# A minibinder on the helical face of an alpha/beta barrel protein

The starting design is an 85-residue minibinder that lays its β-sheet against a helical surface of its target, a stress responsive alpha/beta barrel protein from Mucilaginibacter. None of these binders has been made or tested, so all structures and binding effects are predictions.

Target sequence: MITDAFVHNVFFWLKNPADTATFVEGVKGLANIKHLRDVHVGVPVPSDKPIIESSYHVSLLTIFNSVEDHDLYQVDPIHEDFLANYVKQYVERVMVTDSVDA

Starting design: SAEEALREMLPEVLDEATVREATREILAAVERHRRRRRPQSRYTMTLRADGEERRAIFRIERQADGDLTVTFAGPGGIRLRARLQ

Structure prediction before any mutation:
């Protein structure tokens, strides 16, 4: 069980789905930020089930040991470059969930 | 004082003009937080570091004894925490 964690989960809808591979490389660059505990970069599994959200193009799960580590991640120069060079150019919509232990 | 605590925590890696501006913004938020019954806990500010504008995040949290805890995450990996009465 993942415990003592701040979990930051992000789903990206791209302006042009053909850019998915390029955008994934940008997202993978976030793994170089030192404040992360763990990270997963994914694409949706195709599904016709209404309860399964699969219309996004790229998913990012980041796990931190603390709220402070998450905040340092958000202001890290690598993260700022990601916003400027990838999110602004390629992303149409995002959905974010942040959670801590219950 | 709250200003002294914040200045002692901030000056090590930022120039004095930047520290003064950041301290002013944090103290203004602290004062608003003291007046509100359900205060917003997360704030974003822009600082000048290395000739560039960079984002910083600070949080204000009320403790059980009524004191406020301020945490700051800023350029260059700056991580600071202060407890204010």
């Amino acid at each position: 069980m993942i415990t003592d964690a701040f979990v930051h989960n992000v789903f990206f809808w791209l302006k042009n789905p053909a850019d998915t591979a390029t955008f994934v490389e940008g997202v993978k660059g976030l793994a170089n930020i030192k404040h992360l505990r763990d990270v997963h970069v994914g694409v949706p599994v195709p599904s016709d089930k209404p309860i399964i959200e699969s219309s996004y193009h790229v998913s990012l799960l980041t796990i931190f040991n603390s709220v402070e580590d998450h905040d340092l991640y958000q202001v890290d120069p690598i993260h700022e470059d990601f916003l400027a060079n990838y999110v602004k150019q390629y992303v149409e919509r995002v959905m974010v969930t942040d959670s801590v232990d219950a | 004082s709250a200003e002294e605590a914040l200045r002692e925590m901030l000056p090590e890696v930022l120039d004095e003009a930047t520290v003064r501006e950041a301290t002013r913004e944090i103290l203004a938020a602290v004062e608003r937080h003291r007046r509100r019954r359900r205060p917003q806990s997360r704030y974003t500010m822009t600082l000048r570091a290395d000739g560039e504008e960079r984002r910083a995040i600070f949080r204000i949290e009320r403790q059980a004894d009524g004191d406020l805890t301020v945490t700051f995450a800023g350029p260059g990996g700056i991580r600071l925490r202060a407890r204010l009465q």

On the binder's second strand, Arg55 hydrogen-bonds to the backbone of target Gln74 and forms a salt bridge with Glu80. Ile57 rests on target Asp71, Gln74 and Val75, while Arg59 lies against Val67 and Asp71, pairing with the latter's charge. On the third strand, Ala73 meets target Asp71 and Leu72. On the fourth, Arg79 covers target Leu72 and pairs with Asp69, and Arg81 pairs with Glu68.

Substitutions are always in the binder. Each design is built from, and compared with, the best so far, called the reference.

## Around target Glu68 and Leu72

For Arg48→Pro/Gly74→Leu/Arg79→Leu, the predicted verdict is improved binding. Position 79 gives up its salt bridge to target Asp69 and now packs against Glu68 as well as Leu72. Leu74, like the glycine, only grazes the target, and position 48 stays clear. Binder Arg55 and Pro75 gain packing on target Glu80 and Val75, respectively. Leucine plausibly suits this greasy patch, although its effect is not isolated. This design becomes the reference.

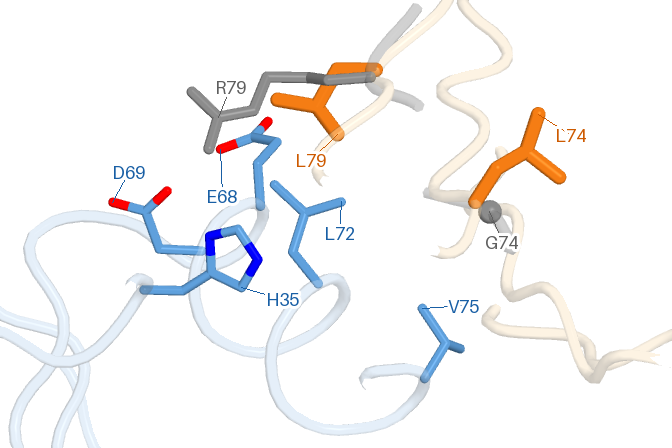
Arg79→Leu and Gly74→Leu near target Glu68, Asp69, Leu72 and Val75, with old side chains gray, new ones orange and target residues blue. Each close-up shows one of several predicted models, with close polar atoms joined by dashes; only those that persist from model to model count as bonds in the text.

The modelled effect of Glu4→Ala/Ala49→Leu/Glu61→Met is better target engagement. Only Met61 reaches the target, brushing Glu68 where the glutamate had no lasting contact. Removing negative charge near an acidic surface may help. All three substitutions carry forward.

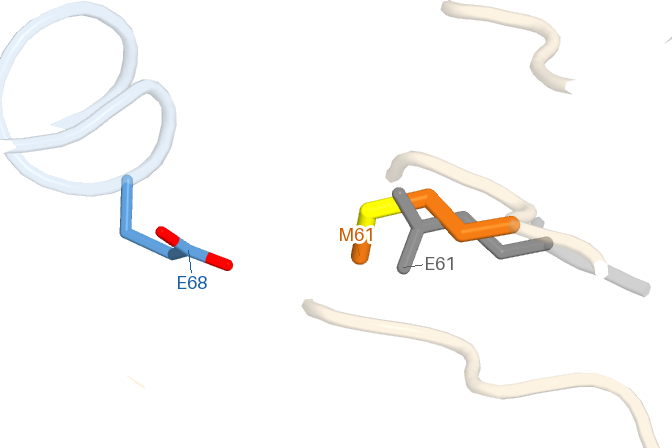
Glu61→Met beside target Glu68.

## The sheet over target Asp71, Gln74 and Val75

With Arg42→Leu/Arg55→Ile/Leu74→Glu, predicted binding deteriorates sharply, and no reliable pose emerges. Isoleucine cannot reproduce Arg55's bonds to target Gln74 and Glu80. Positions 42 and 74 had only light contacts, but these changes also make the binder more negative, probably a liability here.

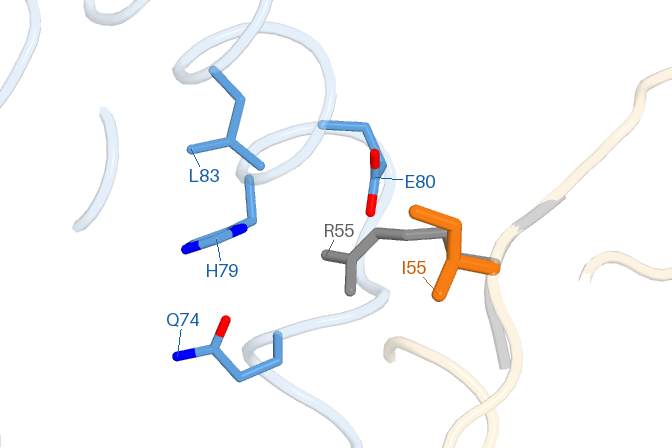
Arg55→Ile laid onto the reference pose, with target Gln74, His79, Glu80 and Leu83.

Leu74→Tyr/Gly77→Ile/Arg81→Asn is predicted to bind far worse, and its placement is uncertain. Asparagine lacks the charge that paired Arg81 with target Glu68. The other substitutions add bulk where the binder skimmed target His35, Leu72 and Val75, so crowding is also possible.

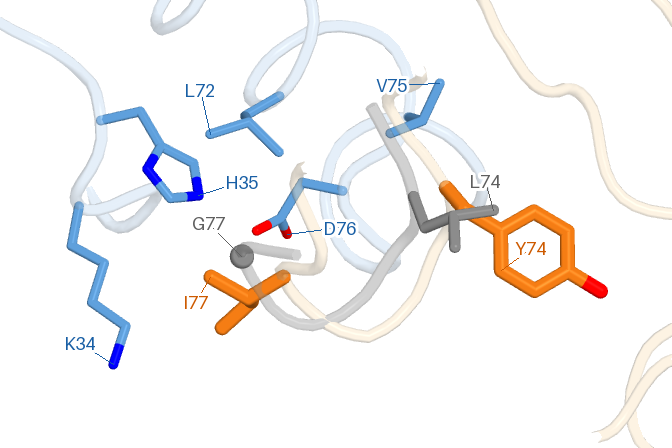
Gly77→Ile and Leu74→Tyr near target His35, Leu72 and Val75.

Ile57→Met/Met61→Phe/Ala73→Ile greatly reduces modelled engagement, leaving no dependable pose. Ile57 and Ala73 sat directly on the target helix around Asp71, while Met61 was peripheral. A flexible methionine and a bulkier neighbour may spoil that close fit.

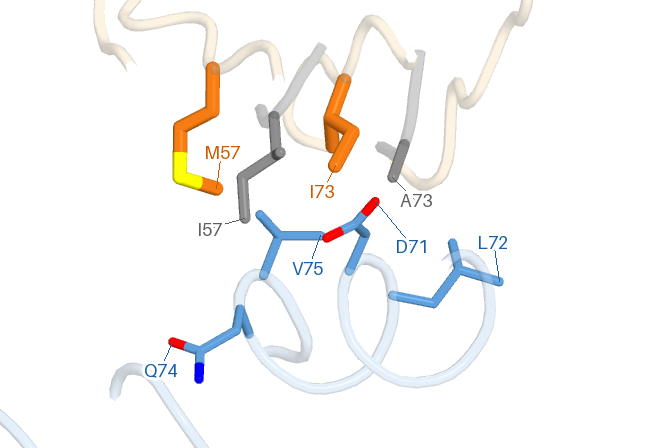
Ala73→Ile and Ile57→Met with target Asp71, Leu72, Gln74 and Val75.

Under Arg42→Tyr/Arg59→Met/Leu74→Val, predicted binding falls steeply, again without a settled pose. Methionine might mimic Arg59's packing on target Val67, but it cannot form the salt bridge to Asp71. The light contacts at 42 and 74 offer little further explanation.

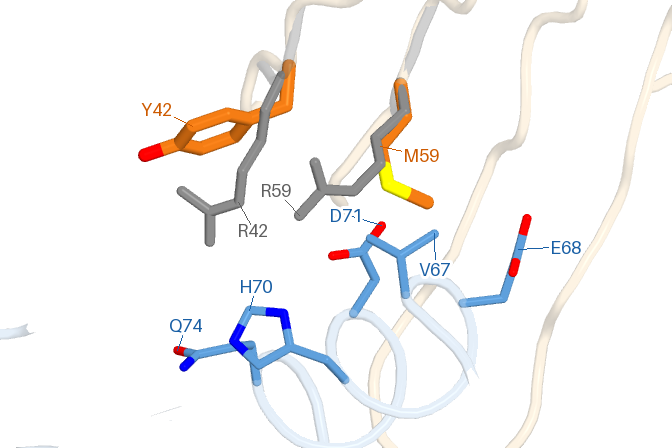
Arg59→Met and Arg42→Tyr superposed on the reference pose, near target Val67, Asp71 and Gln74.

The computed verdict on Ile57→Val/Gln63→Asp/Leu79→Phe is weaker binding. Valine, one carbon shorter, keeps target Asp71 and Val75 but loses Gln74. Phe79 retains leucine's partners, though binder Ala73 loses its packing on target Leu72, and Asp63 stays out of contact. A new hydrogen bond from Arg59 to target His70 apparently fails to make up for the looser fit.

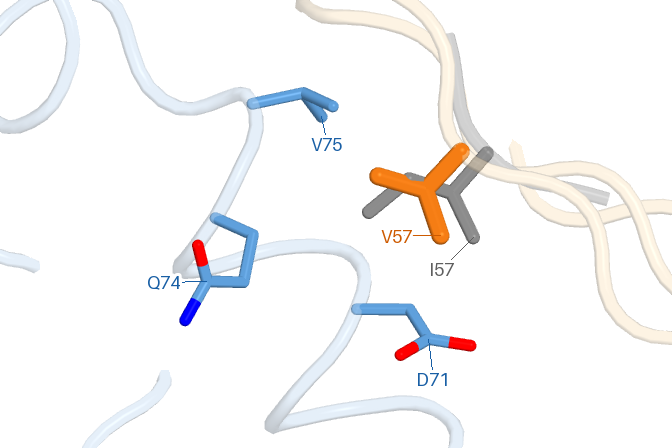
Ile57→Val against target Asp71, Gln74 and Val75.

Arg55→Ala/Ala56→Ser/Gly77→Leu/Ile78→Leu leaves predicted engagement far below the reference, with no trustworthy pose. The other three positions were marginal contacts, so removing the side chain that reached target Gln74 and Glu80 is the natural suspect. Replacing Gly77 could also strain the binder's backbone.

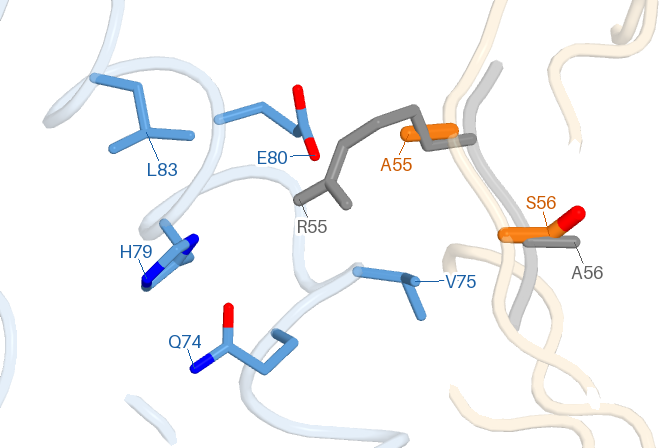
Arg55→Ala and Ala56→Ser near target Gln74, Val75 and Glu80.

## The third and fourth strands and their surroundings

With Val19→Ala/Ala29→Gly/Thr71→Ser, predicted binding improves. Positions 19 and 29 lie in the binder's second helix and make no steady contact. Ser71 brushes target Asp71 in addition to Glu68, which the threonine already grazed. Binder Arg59 loses its packing on Asp71 but keeps the salt bridge. These contacts do not explain the gain. This design is the new reference.

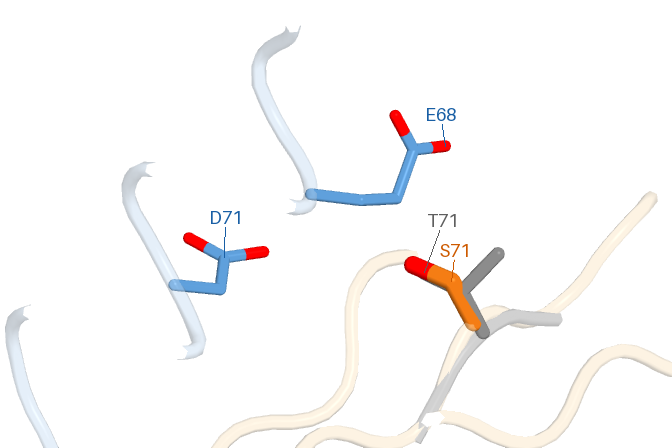
Thr71→Ser beside target Glu68 and Asp71.

Ile78→Leu/Leu79→Ser/Arg81→Tyr is predicted to bind much more weakly and cannot be placed with confidence. Ile78 and Arg81 touch the target only lightly in the reference, whereas Leu79 covers target Glu68 and Leu72. A small, polar serine would probably leave that patch exposed.

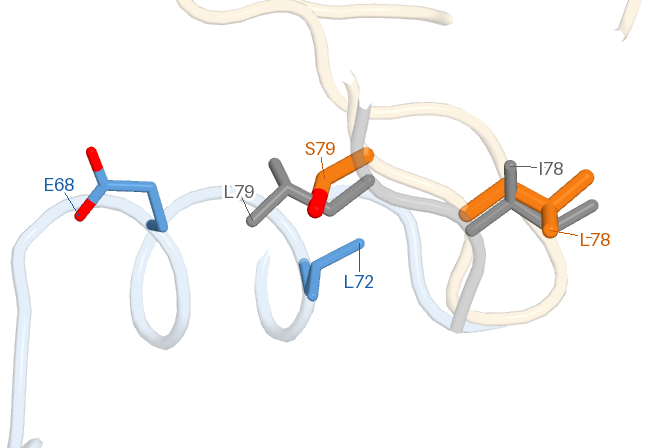
Leu79→Ser and Ile78→Leu near target Glu68 and Leu72.

Arg37→Gly/Tyr43→Glu/Ile57→Ala/Leu79→Arg cuts modelled engagement heavily. Ala57 merely grazes target Val75, giving up isoleucine's broad packing. Arg79 recovers the salt bridge to target Asp69 and still covers Leu72, but no longer packs on Glu68. Positions 37 and 43 remain out of contact. The restored charge pair evidently cannot rescue this combination.

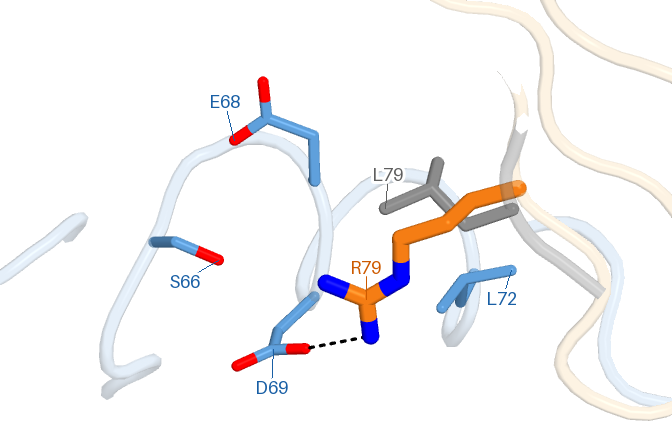
Leu79→Arg with target Glu68, Asp69 and Leu72.

For Glu12→Lys/Arg36→Thr/Met45→Ile/Arg81→Lys, predicted binding rises above the reference. Arg81 had drifted to a faint contact with target Glu68, and the shorter lysine restores the salt bridge. This is the likeliest explanation, although the other three, which make no steady contact, could act through the fold or overall charge. All four are kept.

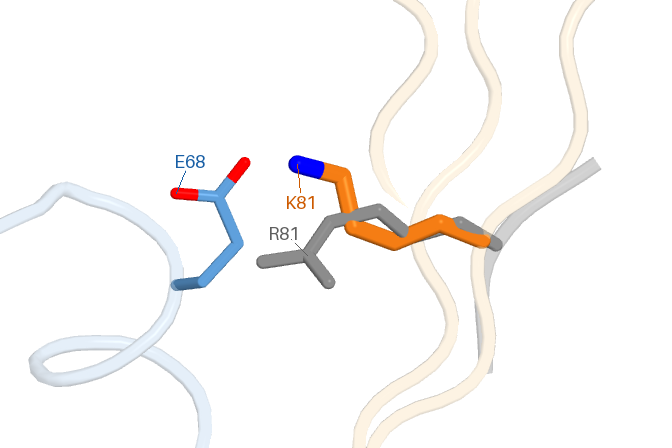
Arg81→Lys beside target Glu68.

The predicted verdict on Ala56→Val/Leu79→Lys/Lys81→Arg is much weaker binding, with the pose unresolved. Lysine puts a charge where leucine packed on target Leu72, and position 81 reverts to a residue that had lost its grip on Glu68. Val56 adds bulk near target Val75. Any of these could contribute.

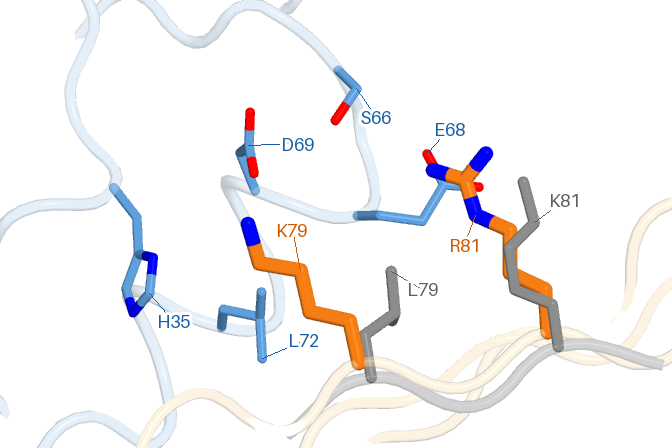
Leu79→Lys and Lys81→Arg overlaid on the reference pose, near target Glu68, Asp69 and Leu72.

## The second strand and the loop by target Val75

Arg55→Ile/Ile57→Ser/Lys81→Asn strongly reduces computed engagement. Ile55 packs on target Glu80 but makes neither of arginine's polar bonds. Ser57 only skims target Asp71 and Val75, Asn81 lets go of Glu68, and binder Ala73 slips off Leu72. Binder Arg54 picks up target Glu80 and Pro75 meets target Pro77, apparently poor compensation for losses across the sheet.

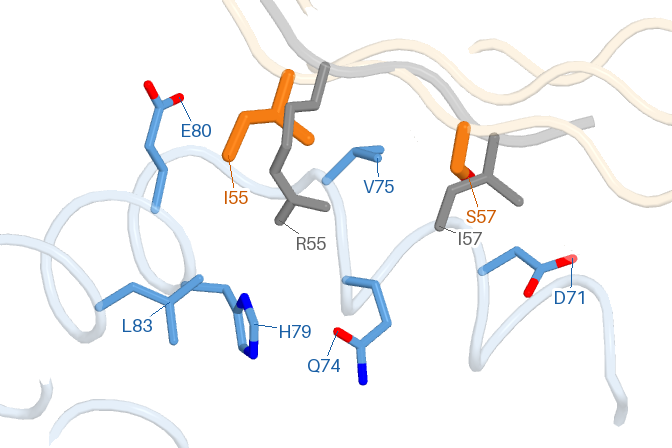
Arg55→Ile and Ile57→Ser with target Asp71, Gln74, Val75 and Glu80.

With Arg55→Tyr/Ala56→Leu/Arg59→Asn, predicted binding drops far below the reference, and no convincing pose is found. Neutral side chains replace the arginines that paired with target Glu80 and Asp71, probably loosening both ends of the strand. Leu56 also enlarges a position that scarcely met the target.

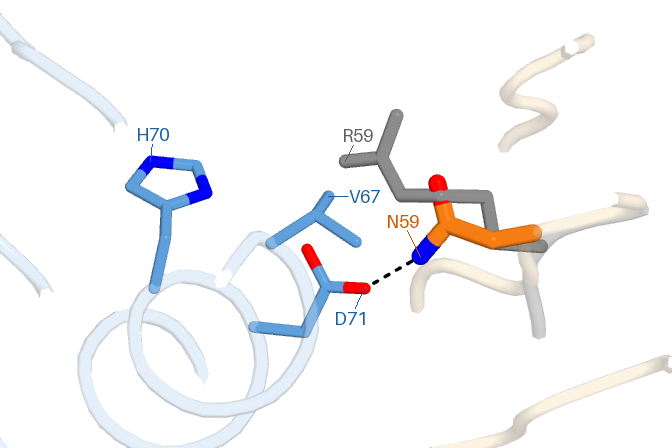
Arg59→Asn near target Val67, His70 and Asp71.

Ile57→Ala/Met61→Arg/Leu74→Tyr is expected to bind far worse. Arg61 turns a light touch into a salt bridge with target Glu68, and binder Arg42 now pairs with Asp71 and packs on Gln74. Tyr74 stays as marginal as leucine. Ala57, however, keeps only a trace of contact with target Val75. This suggests that extra salt bridges do not replace packing at the centre.

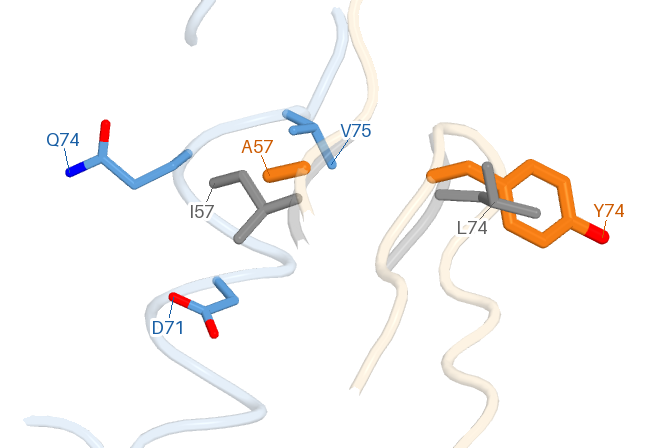
Ile57→Ala and Leu74→Tyr near target Asp71, Gln74 and Val75.

Arg55→Leu/Ala73→Leu/Pro75→Val lowers predicted engagement drastically and yields no credible pose. Leu55 cannot bond to target Gln74 or Glu80, and Leu73 may be too large for alanine's place against Asp71 and Leu72. Valine also removes the rigid ring that held the binder's loop against target Val75.

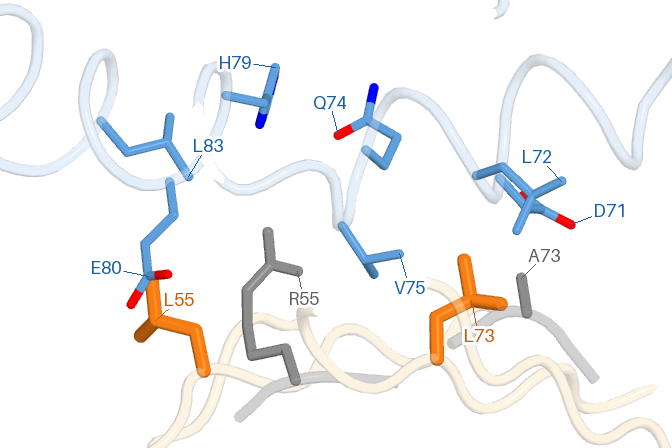
Arg55→Leu and Ala73→Leu with target Asp71, Leu72, Gln74 and Glu80.

With Val30→Ile/Ser71→Val/Pro75→Arg, modelled binding declines steeply. Arg75 packs on target Pro77 instead of Val75, Val71 grazes only Glu68, and position 30 remains out of contact. Binder Arg55 trades its salt bridge to target Glu80 for a backbone hydrogen bond, and Lys81 loses its bridge to Glu68. Binder Arg42 and Arg54 pair with target Asp71 and Glu80, respectively. Changes this widespread suggest the sheet has shifted into a poorer fit.

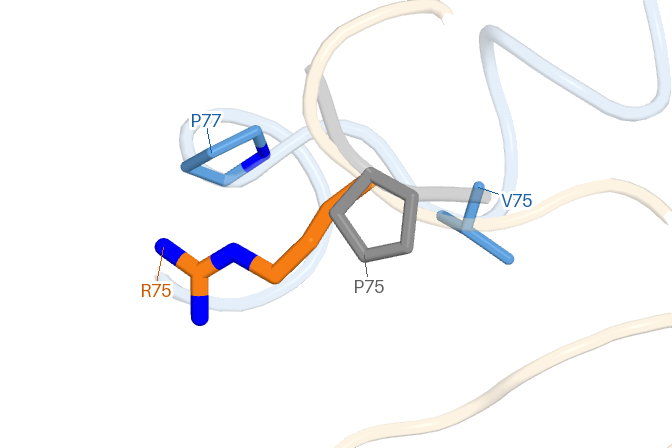
Pro75→Arg near target Val75 and Pro77.

For Arg55→Lys/Arg59→Lys/Ala73→Gly/Ile78→Val, the prediction is much weaker binding with no well-defined pose. The lysines preserve charge, but lack arginine's reach and forked hydrogen-bonding tip for meeting target Gln74, Glu80 and Asp71. Glycine removes the methyl group that rested on target Asp71 and Leu72, and Val78 trims a minor contact. Charge alone seems insufficient, though the lysines are not tried separately.

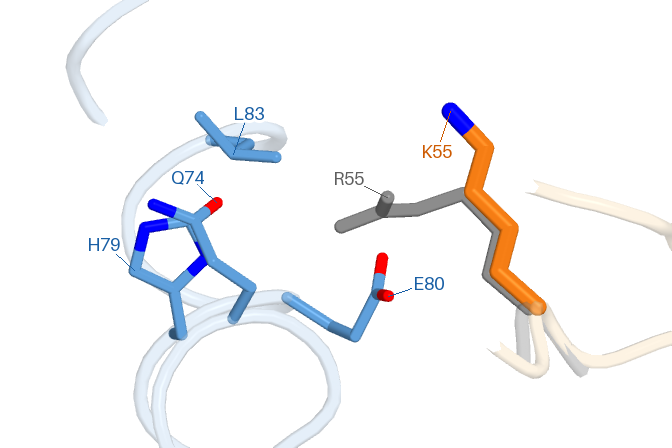
Arg55→Lys placed on the reference pose, with target Gln74, His79, Glu80 and Leu83.

## The whole interface

The best design is the reference that acquired Glu12→Lys/Arg36→Thr/Met45→Ile/Arg81→Lys. It also carries Arg48→Pro/Gly74→Leu/Arg79→Leu, Glu4→Ala/Ala49→Leu/Glu61→Met and Val19→Ala/Ala29→Gly/Thr71→Ser. It is predicted to bind far better than the start, with a confidently modelled interface.

Final design: SAEAALREMLPKVLDEATAREATREILAGVERHRRTRRPQSRYTITLPLDGEERRAIFRIMRQADGDLTVSFALPGGILLKARLQ

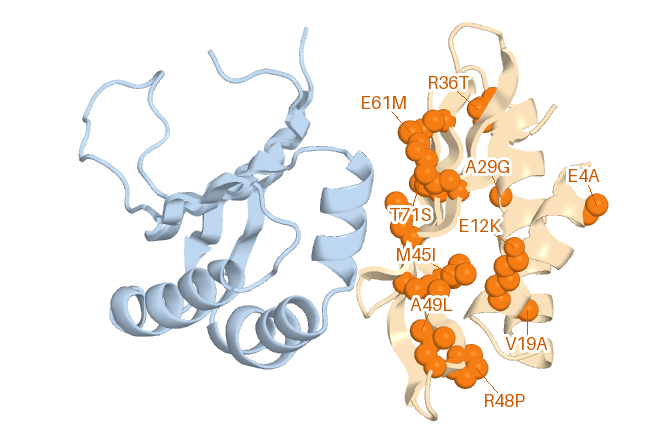
The whole final complex, with the target pale blue, the binder pale orange and side chains that differ from the start as orange spheres.

Because every design changes several residues, preferences at single positions are inferences. The predictions favor a snug, nonpolar centre on the binder: isoleucine at 57 over target Asp71, Gln74 and Val75, a small alanine at 73 against Asp71 and Leu72, proline at 75 on Val75, and leucine at 79 over Glu68 and Leu72. Around that centre they favor well-placed positive charges: arginine at 55 for target Glu80 and the Gln74 backbone, arginine at 59 for Asp71, and lysine at 81 for Glu68.

They disfavor designs that shrink position 57, resize 73, replace Pro75, make 79 polar or exchange the arginines at 55 and 59, even for lysine. Designs that replace Leu74 or Gly77 also fare poorly, though those residues hardly touch the target. Above all, avoid giving up central packing in return for extra salt bridges.